# Swapping residues in a nanobody against a cold shock domain protein

The target is a cold shock domain-containing protein from Acidimicrobiia.

Target sequence: MGAAPLEATVVEFDREVGLGVVVTDDGERLGFHSTAIADGSRDIAVGSRVLIGLAAAHAGTVEASPVTPVPGT

Starting nanobody, numbered sequentially: QVQLVESGGGLVQAGGSLRLSCAASGFRYRLYTEHWYRQAPGKEREWVAAIGGGGGVTHYADSVKGRFTISRDNAKNTVYLQMNSLKPEDTAVYYCNVFEFSTVPGQSDYWGQGTQVTVSS

In silico complex, binder last:
Amino acid sequence: MGAAPLEATVVEFDREVGLGVVVTDDGERLGFHSTAIADGSRDIAVGSRVLIGLAAAHAGTVEASPVTPVPGT
Amino acid sequence: QVQLVESGGGLVQAGGSLRLSCAASGFRYRLYTEHWYRQAPGKEREWVAAIGGGGGVTHYADSVKGRFTISRDNAKNTVYLQMNSLKPEDTAVYYCNVFEFSTVPGQSDYWGQGTQVTVSS
């Protein structure tokens, strides 16, 4: 059973390389790939509020996936 | 290897201001974010503020919103924390933090040694 989604803010996003960083409300930093953006757009505005899940990544690290934009942010 | 050097801490009266600096160098990846954390005696380290690597987006803990401003001088690779309207509860060691992210080898996390801020009433 997965944990409930976490609230976070997109702090950085680079569309050319398809990578971004979110920070959760309590200060956890997580990377994400543009393919994790739930609407399939592969694009997101820096400063956006999102709901994130956690996914295992290479070498035992954790990434944000999915990254779901919150309407009306 | 990312290198971080903090400065600007000191003793200040309540209501006063300080500006902390964090000079960062040695970034290996273009996608990174910079943060300030603080830790008061006997308490857990708490997040204070974040800024994107390009200096665009800022984000703050509720306890410092409106009083603290994080900013970045890209020419100097230096992040600042302007702290205004200081209160005794702001007394802590302040830490600079860099988080890097890349497709390979993933993510890295670097901390400075900390700089003491003491706010007297």

All structures and binding outcomes here are computed predictions, with nothing measured in the lab.

## Trial 1: F99L

The binder's Phe99, in CDR3, lies against target Val21, Arg29 and Leu30. Can leucine do the same job?

Prediction: The swap is predicted to impair binding severely, so the starting design remains the incumbent. No reliable pose emerges. Leucine probably cannot cover the surface that the flat ring does.

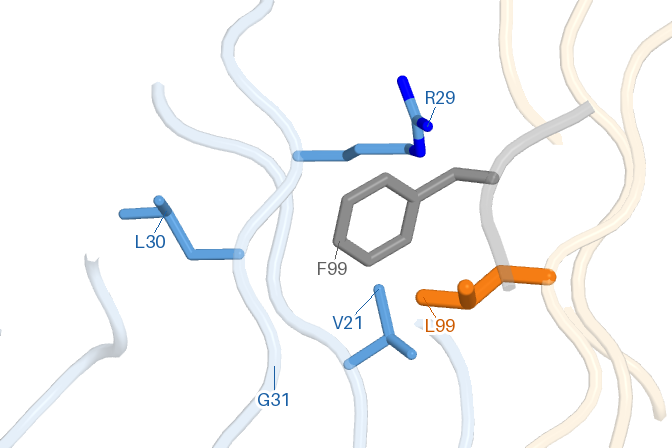
F99L near target Val21, Arg29 and Leu30, with the old side chain gray, the new one orange and target residues blue. These views use one predicted model apiece and draw its polar contacts as dashes; the discussion ignores those that don't recur across predictions.

## Trial 2: Y32I/F99M

Tyr32 in the binder's CDR1 only grazes target Glu12. What if it becomes isoleucine while flexible methionine replaces Phe99?

Prediction: Modelled binding is greatly impaired, and the incumbent stays. The complex is uncertain, but the previous trial makes the lost Phe99 ring the likelier cause.

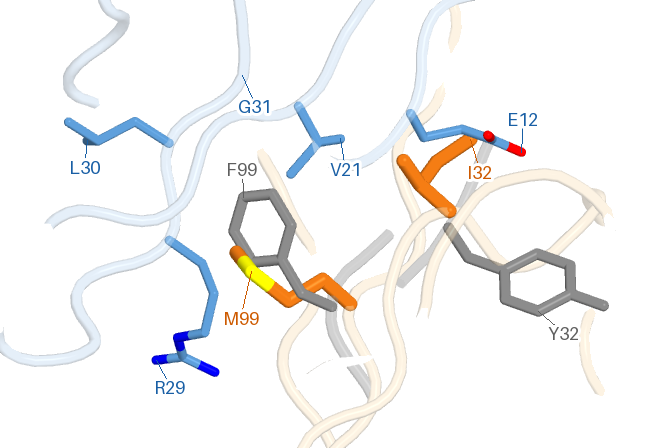
Y32I/F99M laid onto the earlier pose, near target Glu12, Val21 and Arg29.

## Trial 3: G55S/V104S

Neither Gly55 in CDR2 nor Val104 in CDR3 keeps steady contact with the target. What does serine do at both?

Prediction: The pair is predicted to improve binding and is carried forward. Ser55 hydrogen-bonds to the backbone of target Val11, bonds to target Glu12 through its own backbone, and touches target Val46. Ser104 makes no lasting contact, which points toward Ser55, though neither swap is tested alone.

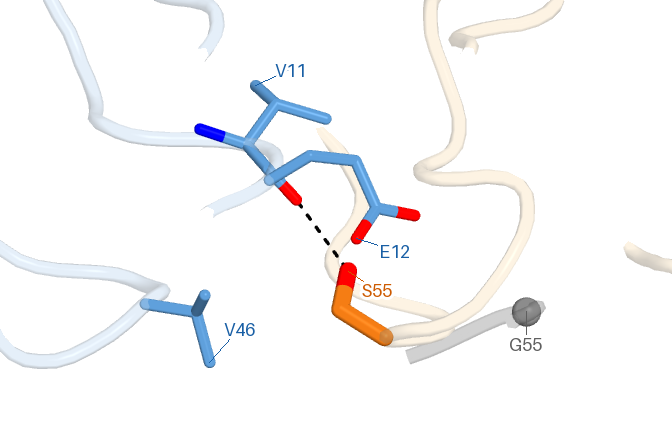
G55S near target Val11, Glu12 and Val46, with the old binder laid onto the new pose.

## Trial 4: G54S/T103L

The backbone of CDR2's Gly54 hydrogen-bonds to target Glu12, and CDR3's Thr103 rests on target Leu19. How do serine and leucine compare?

Prediction: Computed binding improves, giving a new incumbent. Ser54 keeps the backbone bond and adds a side-chain bond to Glu12. Leu103 stays on Leu19, and binder His35 gains contact with target Val23. Either the added hydroxyl or the greasier leucine could be responsible.

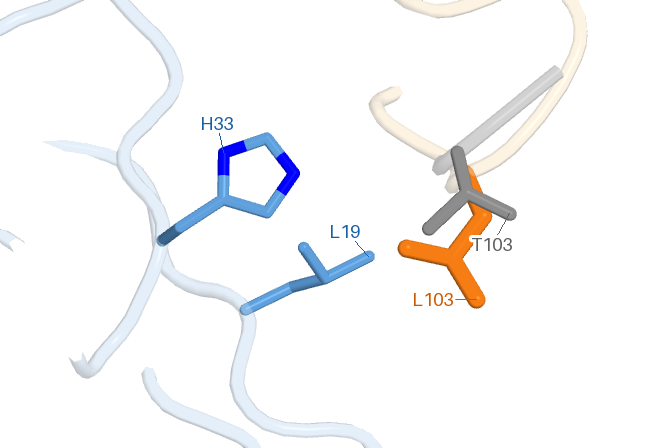
T103L beside target Leu19 and His33.

## Trial 5: A50L/V57Y

In CDR2, Ala50 touches target Val23, while Val57 meets target Val11, Val46 and Gly47. What happens with larger side chains?

Prediction: These swaps are predicted to impair binding and are dropped. Leu50 adds target Val11 and Tyr57 adds target Thr9, but binder Thr33 loses Val11 and Glu12, and binder His35 loses Val23. The extra bulk may nudge CDR1 away from the target.

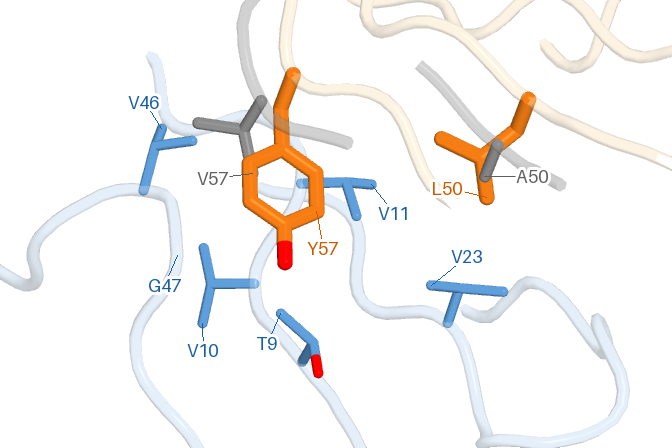
A50L/V57Y among target Thr9, Val11, Val23 and Val46.

## Trial 6: T33V/L103I

CDR1's Thr33 contacts target Val11, Glu12 and Val21, and binder Leu103 sits on target Leu19. Are the similarly sized valine and isoleucine equivalent?

Prediction: The incumbent holds, as the pair impairs modelled binding. Ile103 keeps Leu19, but Val33 loses Glu12, and binder Arg30 loses its salt bridge to target Glu16. Threonine's hydroxyl may suit this partly polar spot, although isoleucine's branching could also matter.

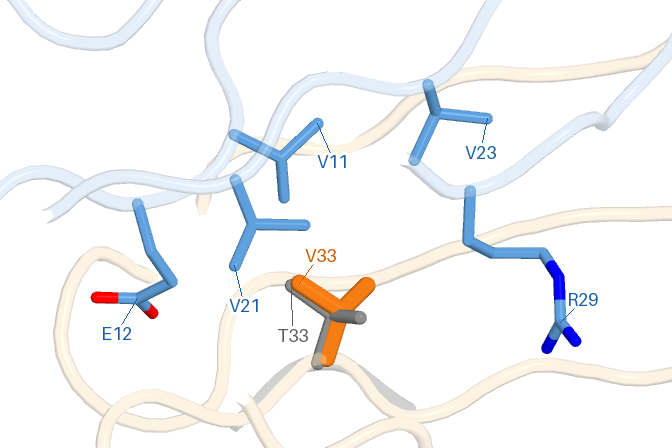
T33V near target Val11, Glu12 and Val21.

## Trial 7: L31V

Leu31 in CDR1 lies against target Glu12, Leu19, Gly20 and Val21. What does shortening it do?

Prediction: Valine is predicted to improve binding and joins the incumbent. It keeps Leu19 and Gly20 and trades Glu12 and Val21 for target Asp14. Binder Arg30 now reaches target Val17, and binder Ser55 gains a side-chain bond to Glu12, while some contacts elsewhere fade. The smaller residue plausibly lets the loops settle more comfortably.

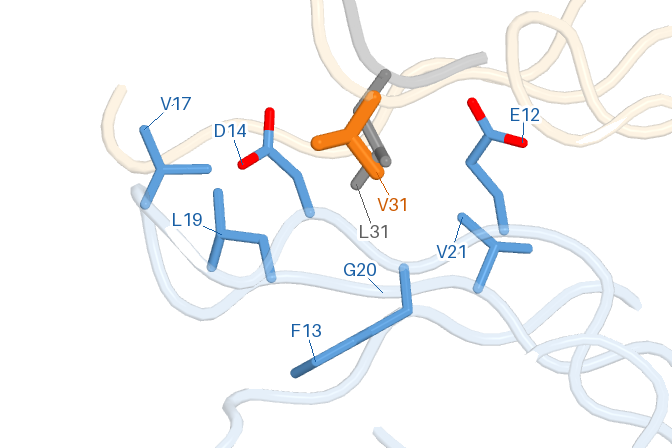
L31V among target Glu12, Asp14, Leu19 and Gly20.

## Trial 8: F99L/S102G

Binder Phe99 still spans target Val21, Arg29 and Leu30, and nearby Ser102 brushes target Leu19. How do leucine and glycine fare in the current design?

Prediction: Expected binding is heavily impaired, and neither swap is kept. Leu99 retains Val21 and Arg29 but misses Leu30, consistent with a need for the ring's reach. Glycine may also loosen CDR3.

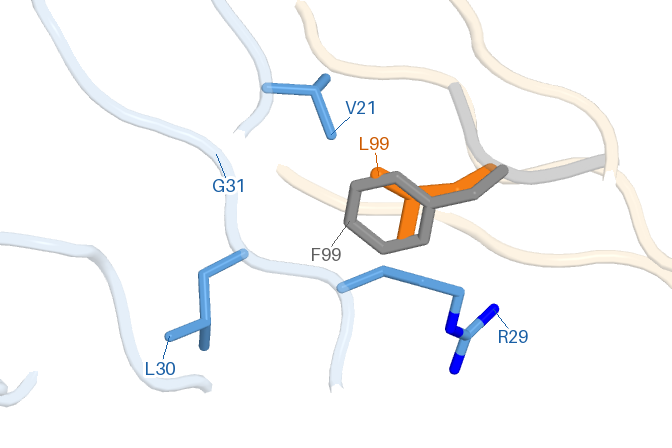
F99L beside target Val21, Arg29 and Leu30.

## Trial 9: Y32K/L103N

Binder Tyr32 skims target Glu12, and binder Leu103 leans on target Leu19. What follows from making them lysine and asparagine?

Prediction: Binding is predicted to stay about level, so the incumbent remains. Lys32 hardly engages Glu12 despite their opposite charges. Asn103 keeps Leu19 and hydrogen-bonds to target His33, while binder His59 loses its bond to target Asp25. Position 103 apparently need not be hydrophobic.

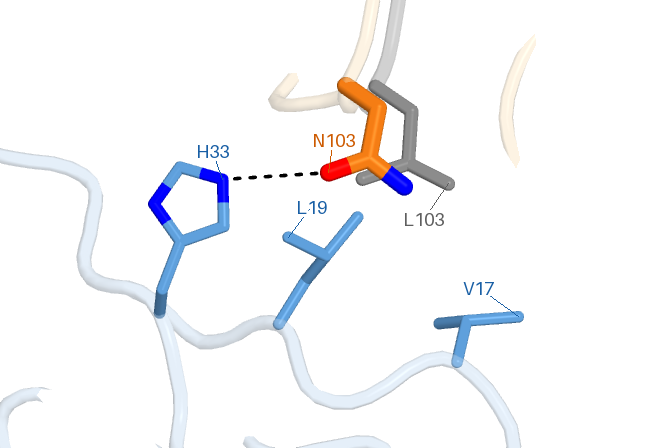
L103N near target Val17, Leu19 and His33.

## Trial 10: V57L

CDR2's Val57 touches target Val11, Val46 and Gly47. Does an extra carbon matter?

Prediction: Computed binding is essentially unchanged, and valine stays. Leu57 keeps both target valines but loses Gly47, and the bond from binder His59 to target Asp25 disappears. This hydrophobic patch seems to accept either side chain.

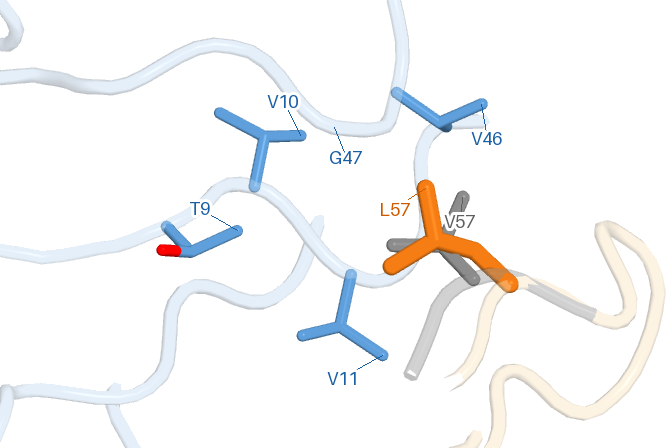
V57L beside target Val11, Val46 and Gly47.

## Trial 11: N97E/D109W

In CDR3, Asn97 hydrogen-bonds to target Arg29, and Asp109 forms a salt bridge with it. Can glutamate and tryptophan take over?

Prediction: The pair is predicted to impair binding sharply and is discarded. No dependable pose is found. Tryptophan cannot supply the salt bridge, but either swap could upset the arrangement around Arg29.

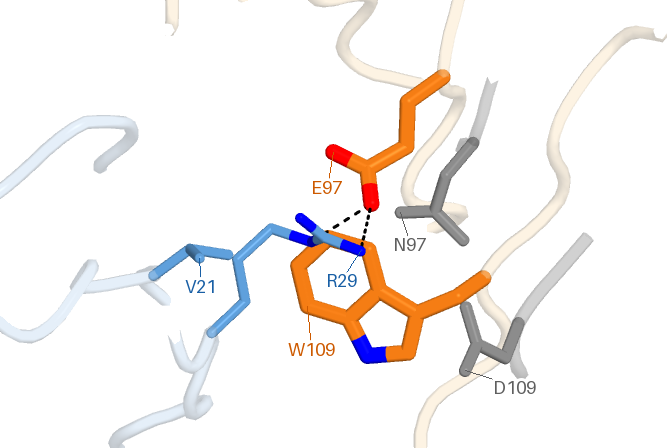
N97E/D109W near target Val21 and Arg29.

## Trial 12: F101V

Phe101 in CDR3 nestles among target Leu19, Gly31, Phe32, His33 and Glu63. How does a compact hydrophobic residue do here?

Prediction: Valine greatly impairs modelled binding, so Phe101 stays. The binder cannot be placed with confidence. Valine probably leaves much of this broad site unfilled.

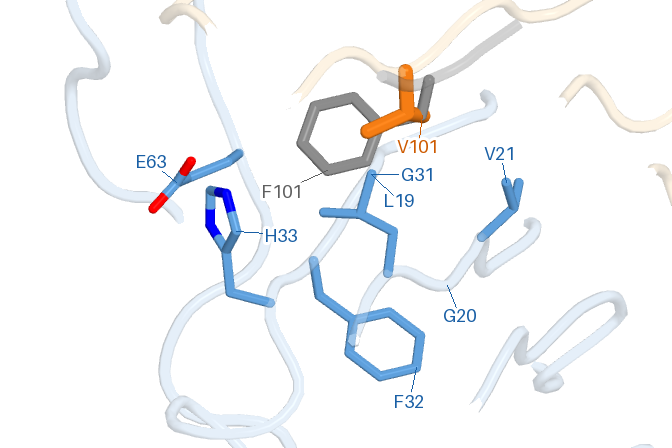
F101V among target Leu19, Gly31, Phe32, His33 and Glu63.

## Trial 13: N97E

Binder Asn97 hydrogen-bonds to target Arg29. What does glutamate do when binder Asp109 is left in place?

Prediction: Even alone, the swap is predicted to impair binding severely, and it is dropped. With no trustworthy pose, contacts cannot explain why. A negative charge looks attractive beside arginine, but the longer side chain may not fit, or may repel Asp109.

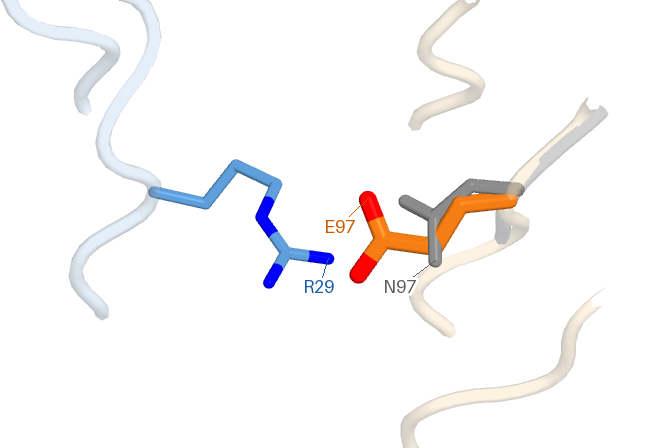
N97E laid onto the earlier pose, beside target Arg29.

## Trial 14: G52F/S102N

CDR2's Gly52 lightly touches target Val11 and Glu12, as CDR3's Ser102 does target Leu19. What do phenylalanine and asparagine bring?

Prediction: Computed binding is strongly impaired, leaving the incumbent in place. No convincing complex forms. A ring at position 52 may crowd the target strand, though Asn102 could share the blame.

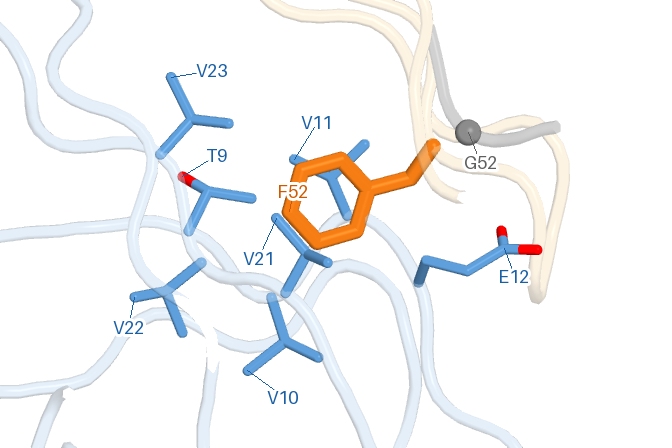
G52F laid onto the earlier pose, near target Val11, Glu12 and Val21.

## Trial 15: I51Y

Ile51 in CDR2 makes only glancing contact with target Val11. Does tyrosine change anything?

Prediction: Little change in binding is expected, and isoleucine is retained. Tyr51 is just as marginal at the interface, which may be why its bulk is tolerated. Binder His59 again loses its bond to target Asp25, at no evident cost.

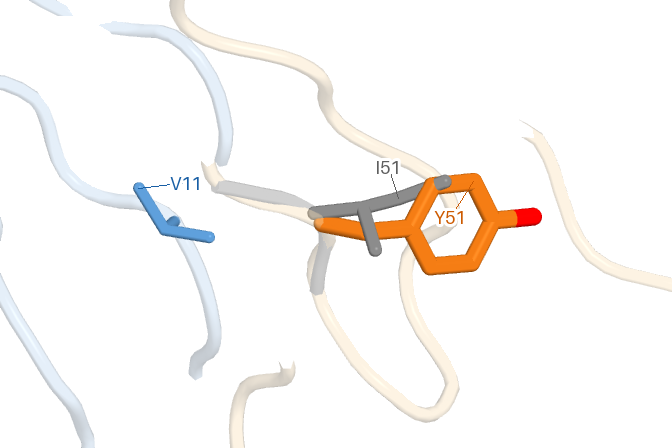
I51Y near target Val11.

## Trial 16: T33V/S55G

Binder Thr33 rests on target Val11 and Val21, while binder Ser55 bonds to target Val11 and Glu12 and touches Val46. What if the first becomes valine and the second returns to glycine?

Prediction: Together they are predicted to impair binding greatly, and both are dropped. The pose is unresolved. Each swap removes a hydroxyl, and glycine cannot make Ser55's side-chain bonds. This fits trials 3 and 6 without separating the two effects.

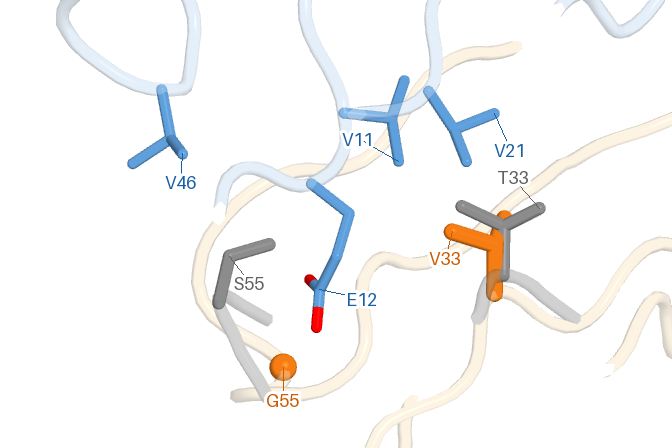
T33V/S55G laid onto the earlier pose, near target Val11, Glu12, Val21 and Val46.

## Trial 17: Y32F/N97Y

Binder Tyr32 scarcely meets target Glu12, and binder Asn97 bonds to target Arg29. How do phenylalanine and tyrosine perform in their places?

Prediction: Modelled binding suffers a large impairment, and the incumbent stands. There is no reliable structure to inspect, but as with N97E, a larger residue at 97 may disturb the fit around Arg29.

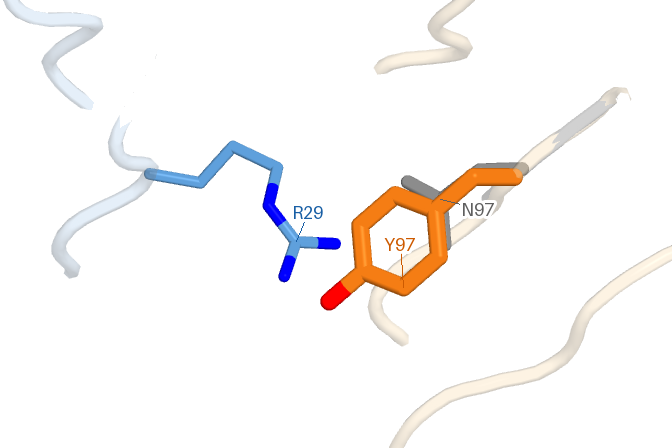
N97Y laid onto the earlier pose, beside target Arg29.

## Trial 18: F101H

Binder Phe101 contacts target Leu19, Gly31, Phe32, His33 and Glu63. Can histidine's ring substitute?

Prediction: Histidine is predicted to impair binding severely and is not kept. The model settles on no clear pose. Taken with F101V, this suggests that the site needs both size and hydrophobicity.

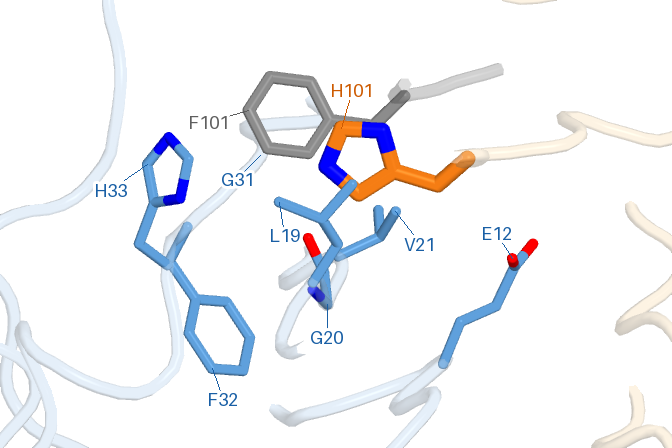
F101H among target Leu19, Gly31, Phe32 and His33.

## The final design: L31V/G54S/G55S/T103L/V104S

The best design is the incumbent from trial 7, which also carries the swaps from trials 3 and 4. It is predicted to bind far better than the start, with a confidently modelled interface.

Final sequence: QVQLVESGGGLVQAGGSLRLSCAASGFRYRVYTEHWYRQAPGKEREWVAAIGGSSGVTHYADSVKGRFTISRDNAKNTVYLQMNSLKPEDTAVYYCNVFEFSLSPGQSDYWGQGTQVTVSS

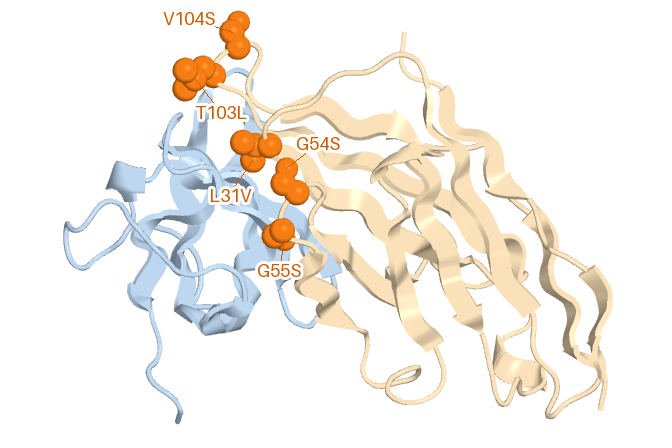
The whole final complex, with the target pale blue, the binder pale orange and side chains that differ from the start as orange spheres.

## What this target wants

The predictions favor phenylalanine at binder positions 99 and 101, covering the target's strands around Val21 and Leu19. They also favor keeping binder Asn97 and Asp109 as polar partners for target Arg29, though only Asn97 is tested alone.

In CDR2, they favor small residues, with serines at 54 and 55 bonding to target Glu12. In CDR1, they favor valine over leucine at 31 and probably threonine at 33. Binder Arg30 bridges to target Asp14 and Glu16, and framework Tyr37 and Trp47 also make contact, but none of these is varied.

Binder positions 32, 51 and 103 appear more forgiving, and 57 accepts valine or leucine. The predictions argue against replacing either key phenylalanine or enlarging Asn97 and, less certainly, against adding bulk at 52 or at 50 and 57 together.